The starting design is a 119-residue nanobody that sits against the β-strands and adjoining loops of its target, a DUF6916 domain-containing protein from Roseovarius. No binding is measured here; structures and outcomes alike are computed predictions.

Target sequence: MKLTAALFEPHVGEDIIVHLDDGTPFPLKLENVNRATGPTAQGPDTDAADCTVFSLGLAGPPQPVIKALTYPMTLPGHDPIHLFISPHAQDDDATYYNIAVT

Starting design: QVQLVESGGGLVQAGGSLRLSCGASGTDFIFNRMGWYRQASGKQRELVASIYTRGSTDYADSVKGRFTISRDNAKNTVYLQMNSLKPEDTAVYYCKAHRYGIFGVDIYWGQGTQVTVSS

The two are predicted to dock like this:
């Protein structure tokens, strides 16, 4: 169960569902996947393969703001995964979140 | 300085068409998301359409089938083709762009362009 940037990249523009403690689904829009630089298991030229250090940029409604915690999350077509998410910015239209995968 | 500038607004009869453009200056980077919002007098600003670098799009229900968002990444420009315009489409239309770094996001807004649809 190894998370890679390539798992998420096809889903940019789609919702990732955060499952709150009460079971409420909380959709966040996946807006970006940032790949970290550095060695991968596959070698230096395999951009699409096995990047295991990356971050996700997500946007949700301006309210409520979900707390910085680890939650179960559902990516379309996959079993739930557990990721730490934190709010990083807000404007009148959205709250913006980051997930760092190391 | 990054700047978003909208153009293409104006006065149009109901049933007509307009094409809005939003160009970015002051940067070579490509925005992760670009979109159009509108605000009618006395109302809250609402999302109209958004588009991502890979071409996926979202639309407000009120504009589906009538409006089309597109982007030209080489020109760092987003477009909104507005067909079958109605008086209730009258609003100031704003361009918004999101740029994500590793740890955060920068949010950019244009100044807005007026669209007025007469009956």
């Amino acid at each position: 169960m190894k998370l890679t940037a390539a798992l998420f990249e096809p889903h940019v523009g789609e919702d990732i569902i955060v499952h709150l403690d009460d079971g409420t689904p909380f959709p966040l829009k996946l807006e970006n996947v940032n790949r970290a630089t550095g060695p991968t298991a596959q070698g230096p030229d395999t951009d699409a393969a096995d990047c295991t250090v990356f971050s996700l940029g997500l946007a949700g409604p301006p309210q409520p703001v979900i707390k910085a915690l680890t939650y179960p999350m559902t990516l379309p077509g996959h079993d739930p995964i557990h990721l730490f998410i934190s709010p990083h910015a807000q404007d009148d239209d959205a709250t913006y979140y980051n997930i760092a995968v190391t | 300085q990054v700047q978003l500038v909208e153009s293409g607004g104006g006065l149009v009869q109901a049933g007509g068409s307009l094409r809005l453009s939003c160009g970015a200056s002051g940067t070579d980077f490509i925005f992760n998301r670009m979109g159009w919002y509108r605000q009618a007098s006395g109302k809250q600003r609402e999302l109209v359409a958004s588009i991502y670098t890979r071409g996926s799009t979202d639309y407000a229900d009120s504009v589906k089938g009538r409006f089309t968002i597109s982007r030209d990444n080489a020109k760092n420009t987003v477009y909104l083709q507005m067909n079958s315009l109605k008086p209730e489409d009258t609003a100031v239309y704003y361009c918004k762009a999101h740029r994500y770094g590793i740890f955060g996001v920068d949010i950019y807004w244009g100044q807005g362009t007026q669209v007025t649809v007469s009956s």

Residues are numbered sequentially along each chain, without an antibody numbering scheme. The binder's CDR3 loop gathers Lys96, His98, Val105 and Ile107 around target Tyr96, while the backbone of binder residues 101 to 103 hydrogen-bonds to the strands. Binder Arg33, Tyr52, His98 and Tyr100 converge on target Glu31. CDR2 lies over target Val12, Gly13 and Lys29, and the framework meets target Asp93.

Each step mutates the binder and is compared with the baseline, the best design so far.

## Step 1: p.Lys96Tyr

Binder Lys96 forms a salt bridge with target Asp91 and a hydrogen bond with target Tyr96. How does p.Lys96Tyr compare with the baseline in predicted affinity?

Prediction: It falls far short, and the baseline stands. The variant has no reliably placed complex. Tyrosine can hydrogen-bond but has no positive charge, so losing the pairing with Asp91 is a likely cause.

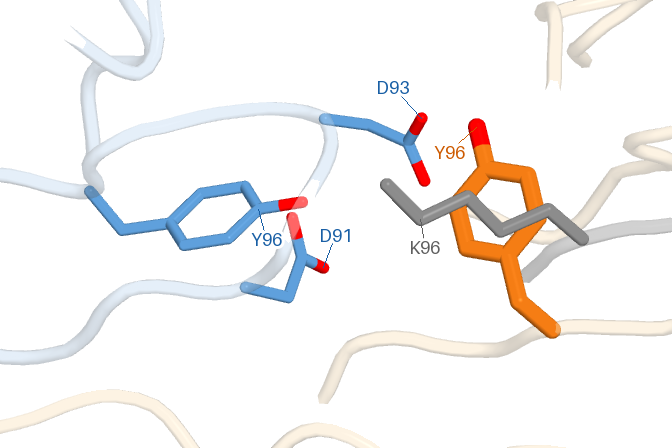
The p.Lys96Tyr site, with the old side chain in gray, the new one in orange, and target Asp91, Asp93 and Tyr96 in blue. Each close-up shows one of several predicted models, with close polar atoms joined by dashes; the description keeps to bonds found in a majority of the models.

## Step 2: p.Tyr100Met

Binder Tyr100 hydrogen-bonds to target Glu31 and rests against Glu31, Asn32 and Gly57. Is modelled binding weaker or stronger with p.Tyr100Met?

Prediction: Much weaker, so tyrosine stays. Methionine touches target Glu31, Gly57, Leu58 and Tyr96, and its backbone bonds to Asn32 and Asn34, but the hydrogen bond to Glu31 disappears. Elsewhere, binder Arg45 gains a salt bridge to target Asp92, while hydrogen bonds to target Val12 and Ser55 are lost. A flexible nonpolar chain apparently cannot replace a ring tipped with a hydroxyl.

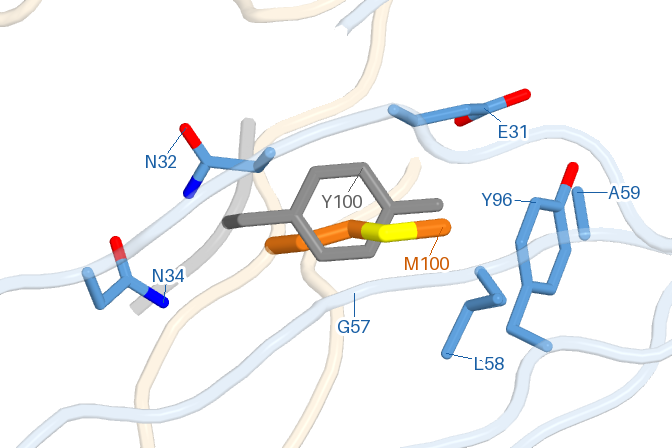
The p.Tyr100Met site with target Glu31, Asn32, Gly57, Leu58 and Tyr96.

## Step 3: p.Val105Thr

Binder Val105 lies against target Tyr96. What is the expected binding consequence of p.Val105Thr?

Prediction: Greatly reduced binding, and the mutation is dropped. No dependable pose emerges. Threonine has nearly the shape of valine, which suggests that the cost comes from putting a hydroxyl into a nonpolar contact.

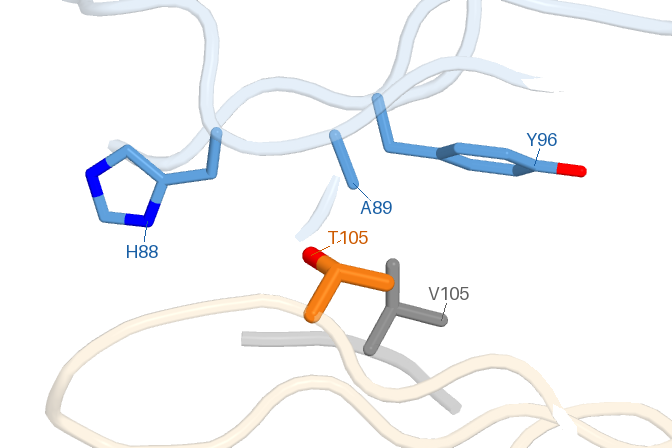
The p.Val105Thr site with target His88, Ala89 and Tyr96.

## Step 4: p.Ile107Glu

Binder Ile107 also leans on target Tyr96. Is computed binding gained or reduced with p.Ile107Glu?

Prediction: Sharply reduced, so isoleucine remains. The binder's placement becomes uncertain. Glutamate probably both gives up hydrophobic packing and brings a negative charge near target Asp91.

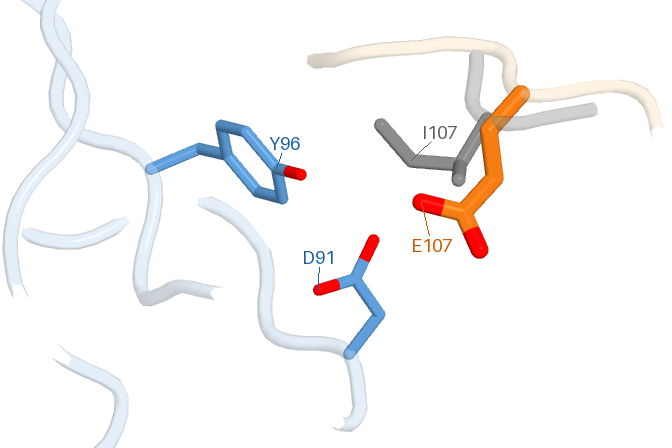
The p.Ile107Glu site with target Asp91 and Tyr96.

## Step 5: p.Phe103Tyr

Binder Phe103 hydrogen-bonds to target His88 through its backbone. Does predicted binding rise after p.Phe103Tyr?

Prediction: No, it stays about level, and the baseline keeps phenylalanine. Tyrosine preserves the backbone bond and adds a contact with target Ala100. The main interaction does not use the side chain, which may be why an extra hydroxyl matters little.

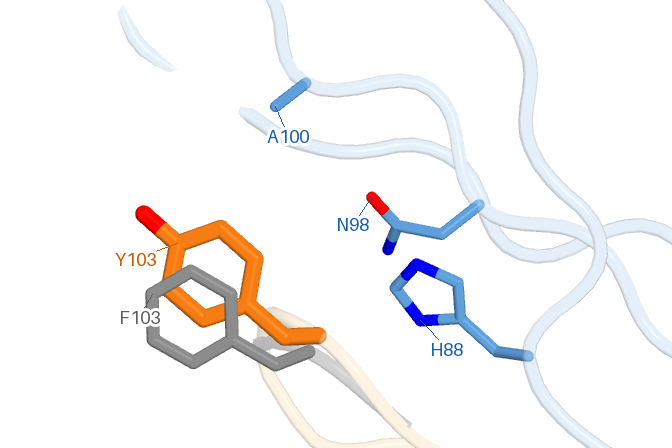
The p.Phe103Tyr site with target His88, Asn98 and Ala100.

## Step 6: p.Arg33Asn + p.Ser56Lys

Binder Arg33 forms a salt bridge with target Glu31, and binder Ser56 hydrogen-bonds to the backbone of target Val12. Is p.Arg33Asn + p.Ser56Lys expected to bind more tightly than the baseline?

Prediction: No, binding is essentially unchanged, and neither mutation is kept. Asn33 touches and hydrogen-bonds to Glu31, while Lys56 trades the Val12 bond for contact with target Gly13. Binder Tyr52 loses its hydrogen bond to Glu31. The salt bridge seems replaceable here, although the two mutations could be offsetting each other.

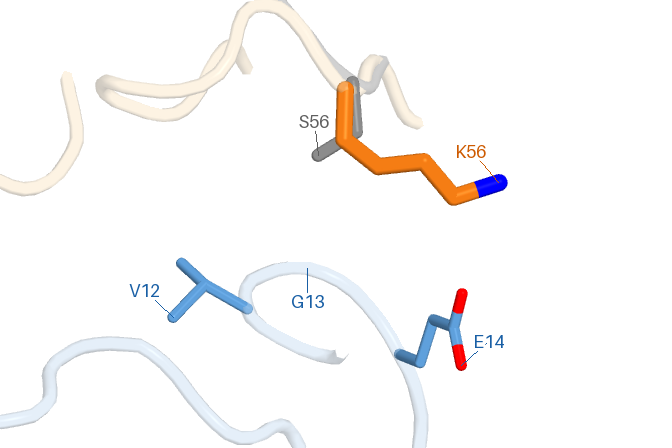
The p.Ser56Lys site with target Val12, Gly13 and Glu14.

## Step 7: p.Arg54Ile + p.Tyr100Ser

Binder Arg54 only grazes target Glu9, whereas binder Tyr100 engages target Glu31, Asn32 and Gly57. How does the modelled affinity of p.Arg54Ile + p.Tyr100Ser compare with the baseline?

Prediction: It falls well below, and the pair is discarded. There is no trustworthy pose to inspect. Serine is probably too short to fill the space of the ring, but this pair does not separate the two mutations.

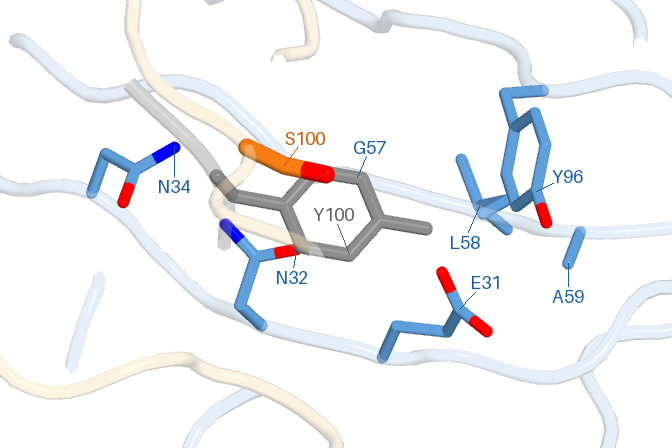
The p.Tyr100Ser site with target Glu31, Asn32, Asn34 and Gly57.

## Step 8: p.Lys96Gly

Binder Lys96 links target Asp91 and Tyr96. Should the binder with p.Lys96Gly be predicted weaker or stronger?

Prediction: Far weaker, so lysine stays. The variant finds no well-defined position on the target. Glycine removes the side chain behind both interactions and may also loosen the base of CDR3.

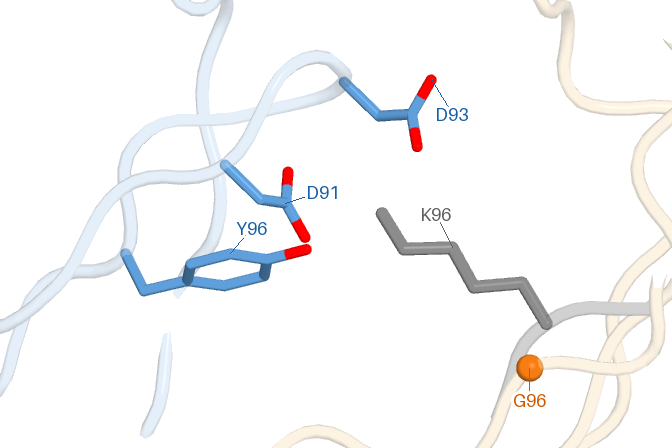
The p.Lys96Gly site with target Asp91, Asp93 and Tyr96.

## Step 9: p.Asn32Val + p.Asp58Glu

Binder Asn32 touches and hydrogen-bonds to the target's own Asn32, and binder Asp58 pairs with target Lys29. What does p.Asn32Val + p.Asp58Glu do to computed binding?

Prediction: It reduces binding, and the baseline stands. Glu58 keeps the salt bridge. Val32 still touches target Asn32 but loses the hydrogen bond, and the backbone of binder Ile102 loses its bond to target Asn98. These missing bonds plausibly explain the decline, though neither mutation is tested alone.

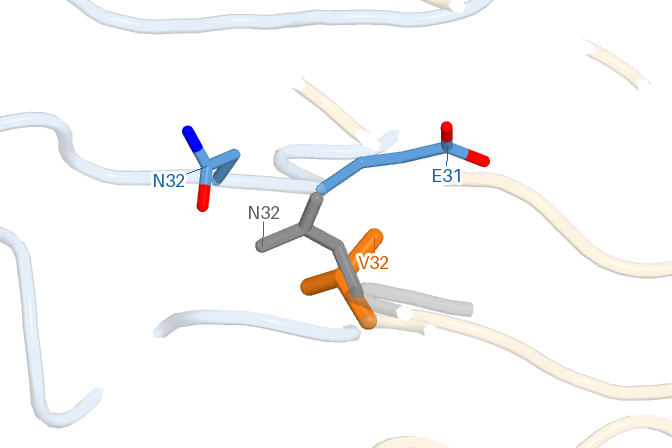
The p.Asn32Val site with target Glu31 and Asn32.

## Step 10: p.Lys96Leu

The charged tip of binder Lys96 reaches target Asp91 and Tyr96. Is predicted binding gained or reduced with p.Lys96Leu?

Prediction: Heavily reduced, and leucine is rejected. The pose is again unresolved. Aromatic, minimal and aliphatic replacements all fare badly, pointing to a need for the positive charge of lysine.

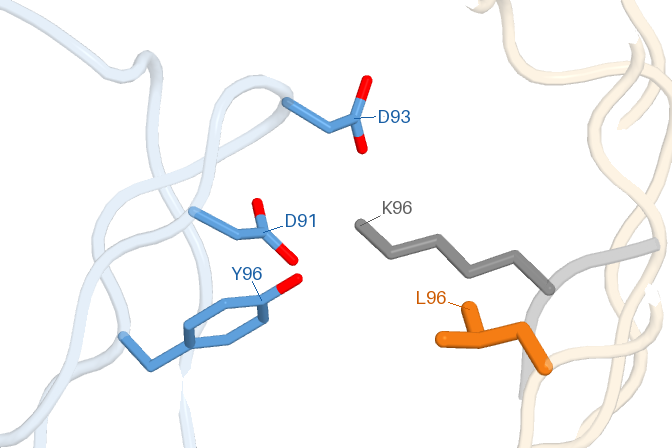
The p.Lys96Leu site with target Asp91, Asp93 and Tyr96.

## Step 11: p.Asn32Asp

Binder Asn32 sits against target Asn32 and shares a hydrogen bond with it. Does modelled binding rise after p.Asn32Asp?

Prediction: Yes, it rises, and this variant becomes the baseline. Aspartate keeps both interactions, and the backbone of binder Tyr100 gains a hydrogen bond to target Asn34. A carboxylate may accept a hydrogen bond from the target amide more strongly, and CDR3 may settle better alongside it.

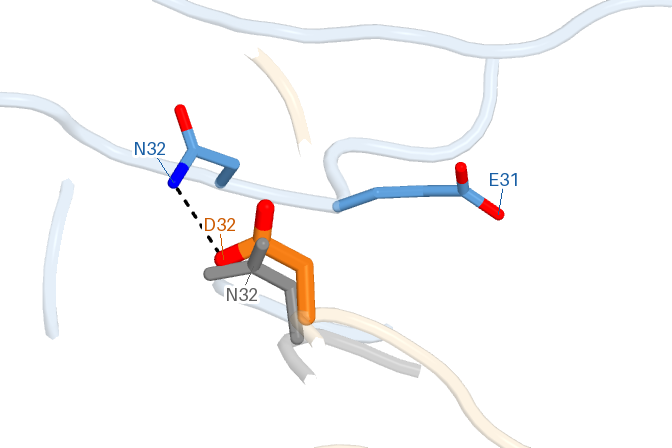
The p.Asn32Asp site with target Glu31 and Asn32.

## Step 12: p.His98Leu + p.Tyr100Thr

Binder His98 and Tyr100 both hydrogen-bond to target Glu31, and His98 also rests on target Tyr96. Is p.His98Leu + p.Tyr100Thr predicted to bind more tightly than the new baseline?

Prediction: No, binding is much weaker, and both mutations are dropped. No convincing complex results. Leucine has no side-chain donor and threonine has little reach, so Glu31 probably loses both partners. Each mutation's share is unknown.

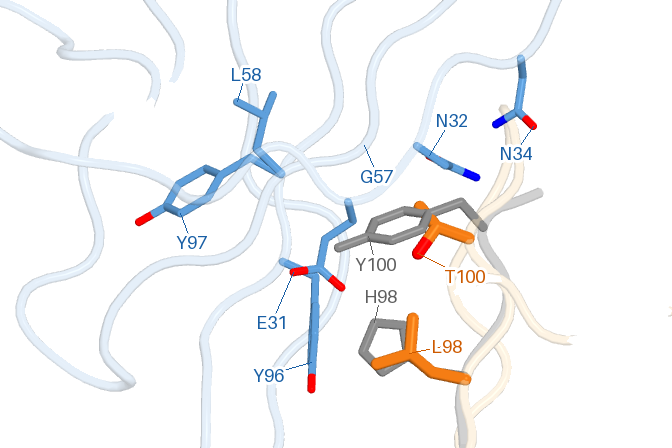
The p.His98Leu + p.Tyr100Thr sites with target Glu31, Asn32, Gly57 and Tyr96.

## Step 13: p.Tyr100Ala

Binder Tyr100 now has a backbone bond to target Asn34 besides its contacts with Glu31, Asn32 and Gly57. What binding consequence is expected from p.Tyr100Ala?

Prediction: Greatly reduced binding, leaving the baseline as it is. The binder cannot be placed with confidence. This single mutation removes the ring and its hydroxyl, suggesting that they help anchor the loop.

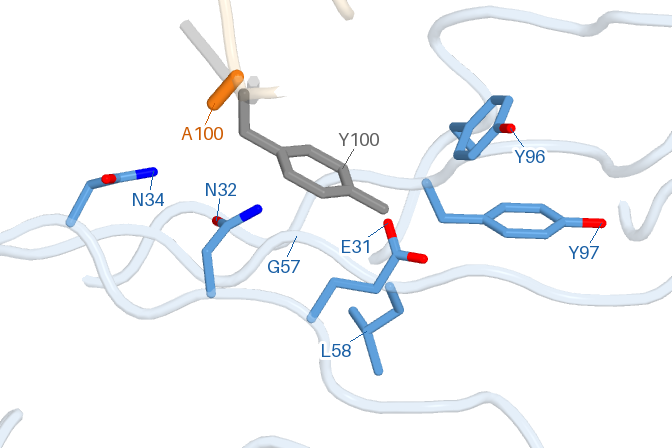
The p.Tyr100Ala site with target Glu31, Asn32, Asn34 and Gly57.

## Step 14: p.Tyr100Glu

Binder Tyr100 covers target Gly57 and hydrogen-bonds to target Glu31. Is modelled binding gained or reduced with p.Tyr100Glu?

Prediction: Reduced by a wide margin, so tyrosine remains. Glutamate contacts target Gly57 and Tyr96, bonds to the backbone of Leu58, and uses its own backbone to reach Asn32 and Asn34. However, its charge lies close to that of target Glu31. Repulsion probably adds to the cost of losing tyrosine.

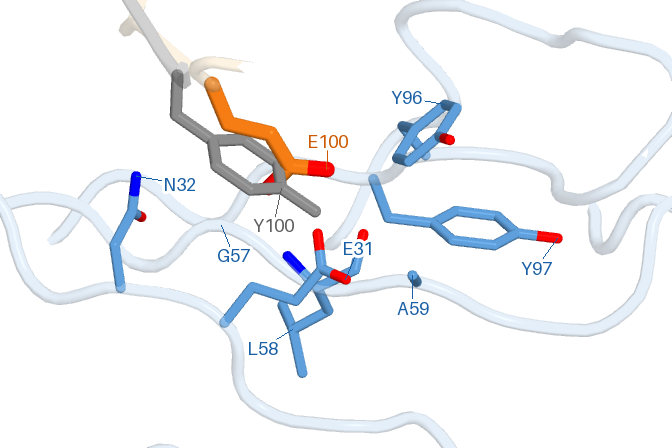
The p.Tyr100Glu site with target Glu31, Gly57, Leu58 and Tyr96.

## Step 15: p.Arg54Asn + p.Ser56Val

In the current baseline, binder Arg54 lies against target Pro10 and Val12, while binder Ser56 only brushes Val12 and Gly13. How does p.Arg54Asn + p.Ser56Val compare in predicted affinity?

Prediction: It outperforms the baseline, and both mutations carry forward. Asn54 hydrogen-bonds to the backbone of target Val12, and Val56 nestles against Gly13. An amide suits exposed backbone, and glycine leaves room for a nonpolar neighbour to approach. Either mutation or both could supply the gain.

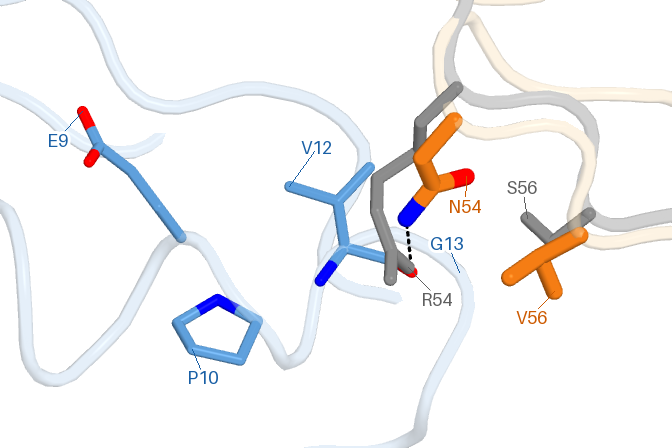
The p.Arg54Asn + p.Ser56Val sites with target Glu9, Pro10, Val12 and Gly13.

## Step 16: p.Ile102Phe

Binder Ile102 meets target Ser55 and Asn98 through its backbone hydrogen bonds. Is computed binding weaker or stronger with p.Ile102Phe?

Prediction: Stronger, and the mutation joins the baseline. Phenylalanine retains those bonds and adds packing against target Ala36, Phe54 and Ser55. The larger ring appears to reach a mostly nonpolar patch that isoleucine leaves unused.

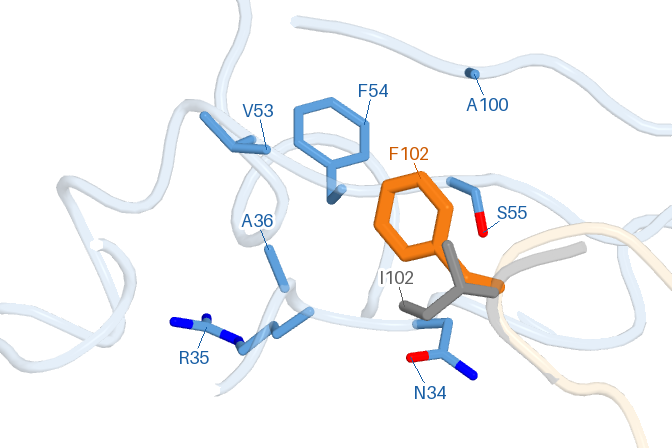
The p.Ile102Phe site with target Ala36, Val53, Phe54 and Ser55.

## Step 17: p.Tyr100Leu + p.Gly104Ala

Binder Tyr100 contacts target Glu31, Asn32, Asn34 and Gly57, while binder Gly104 skims target His88 and Asn98. Does predicted binding rise after p.Tyr100Leu + p.Gly104Ala?

Prediction: No, it falls steeply, and neither mutation is kept. Leu100 makes the same contacts as methionine in step 2, with no hydrogen bond to Glu31, and Ala104 makes no lasting contact. Some packing is added nearby, but binder Asp58 loses its salt bridge to target Lys29, and binder His98 and Gly101 lose hydrogen bonds to target Tyr96 and Asn34, respectively. The missing tyrosine is the likelier cause, though alanine may contribute.

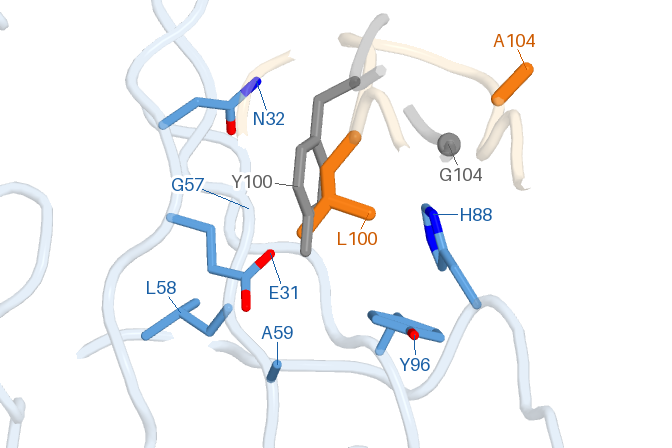
The p.Tyr100Leu + p.Gly104Ala sites with target Glu31, Gly57, His88 and Tyr96.

## The resulting design

The best design comes from step 16 and carries p.Asn32Asp + p.Arg54Asn + p.Ser56Val + p.Ile102Phe. It is predicted to bind far better than the starting design, with a confidently modelled interface.

Final sequence: QVQLVESGGGLVQAGGSLRLSCGASGTDFIFDRMGWYRQASGKQRELVASIYTNGVTDYADSVKGRFTISRDNAKNTVYLQMNSLKPEDTAVYYCKAHRYGFFGVDIYWGQGTQVTVSS

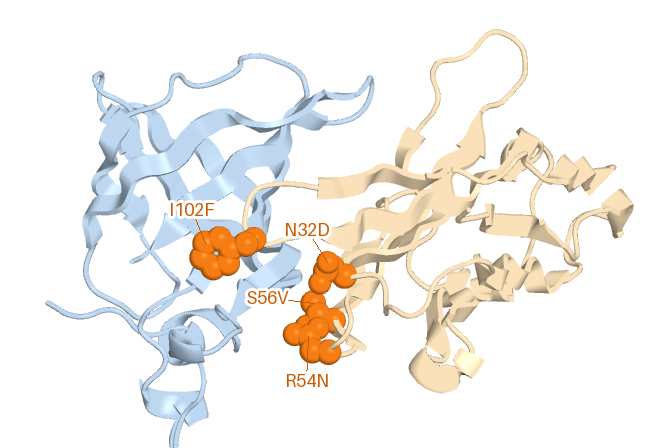
The whole final complex, with the target in pale blue, the binder in pale orange, and side chains that differ from the start as orange spheres.

## What this target wants

The predictions favor an interface carried by CDR3. Binder position 96 calls for lysine, whose charge pairs with target Asp91. Position 100 calls for tyrosine, which combines packing with a hydrogen bond to target Glu31. Nonpolar side chains at binder positions 105 and 107 suit target Tyr96. Binder His98 bridges target Glu31 and Tyr96, although its contribution is not isolated.

Around this core, the predictions favor aspartate at binder position 32, phenylalanine at 102, and asparagine at 54 together with valine at 56. Tyrosine at 103 is tolerated, as is asparagine at 33 paired with lysine at 56.

They argue against removing the charge at binder position 96, replacing Tyr100 with a small, aliphatic or acidic residue, and putting a hydroxyl at 105 or an acid at 107. Predicted binding improves when the core side chains stay in place and the surrounding positions add a hydrogen bond or cover unused surface.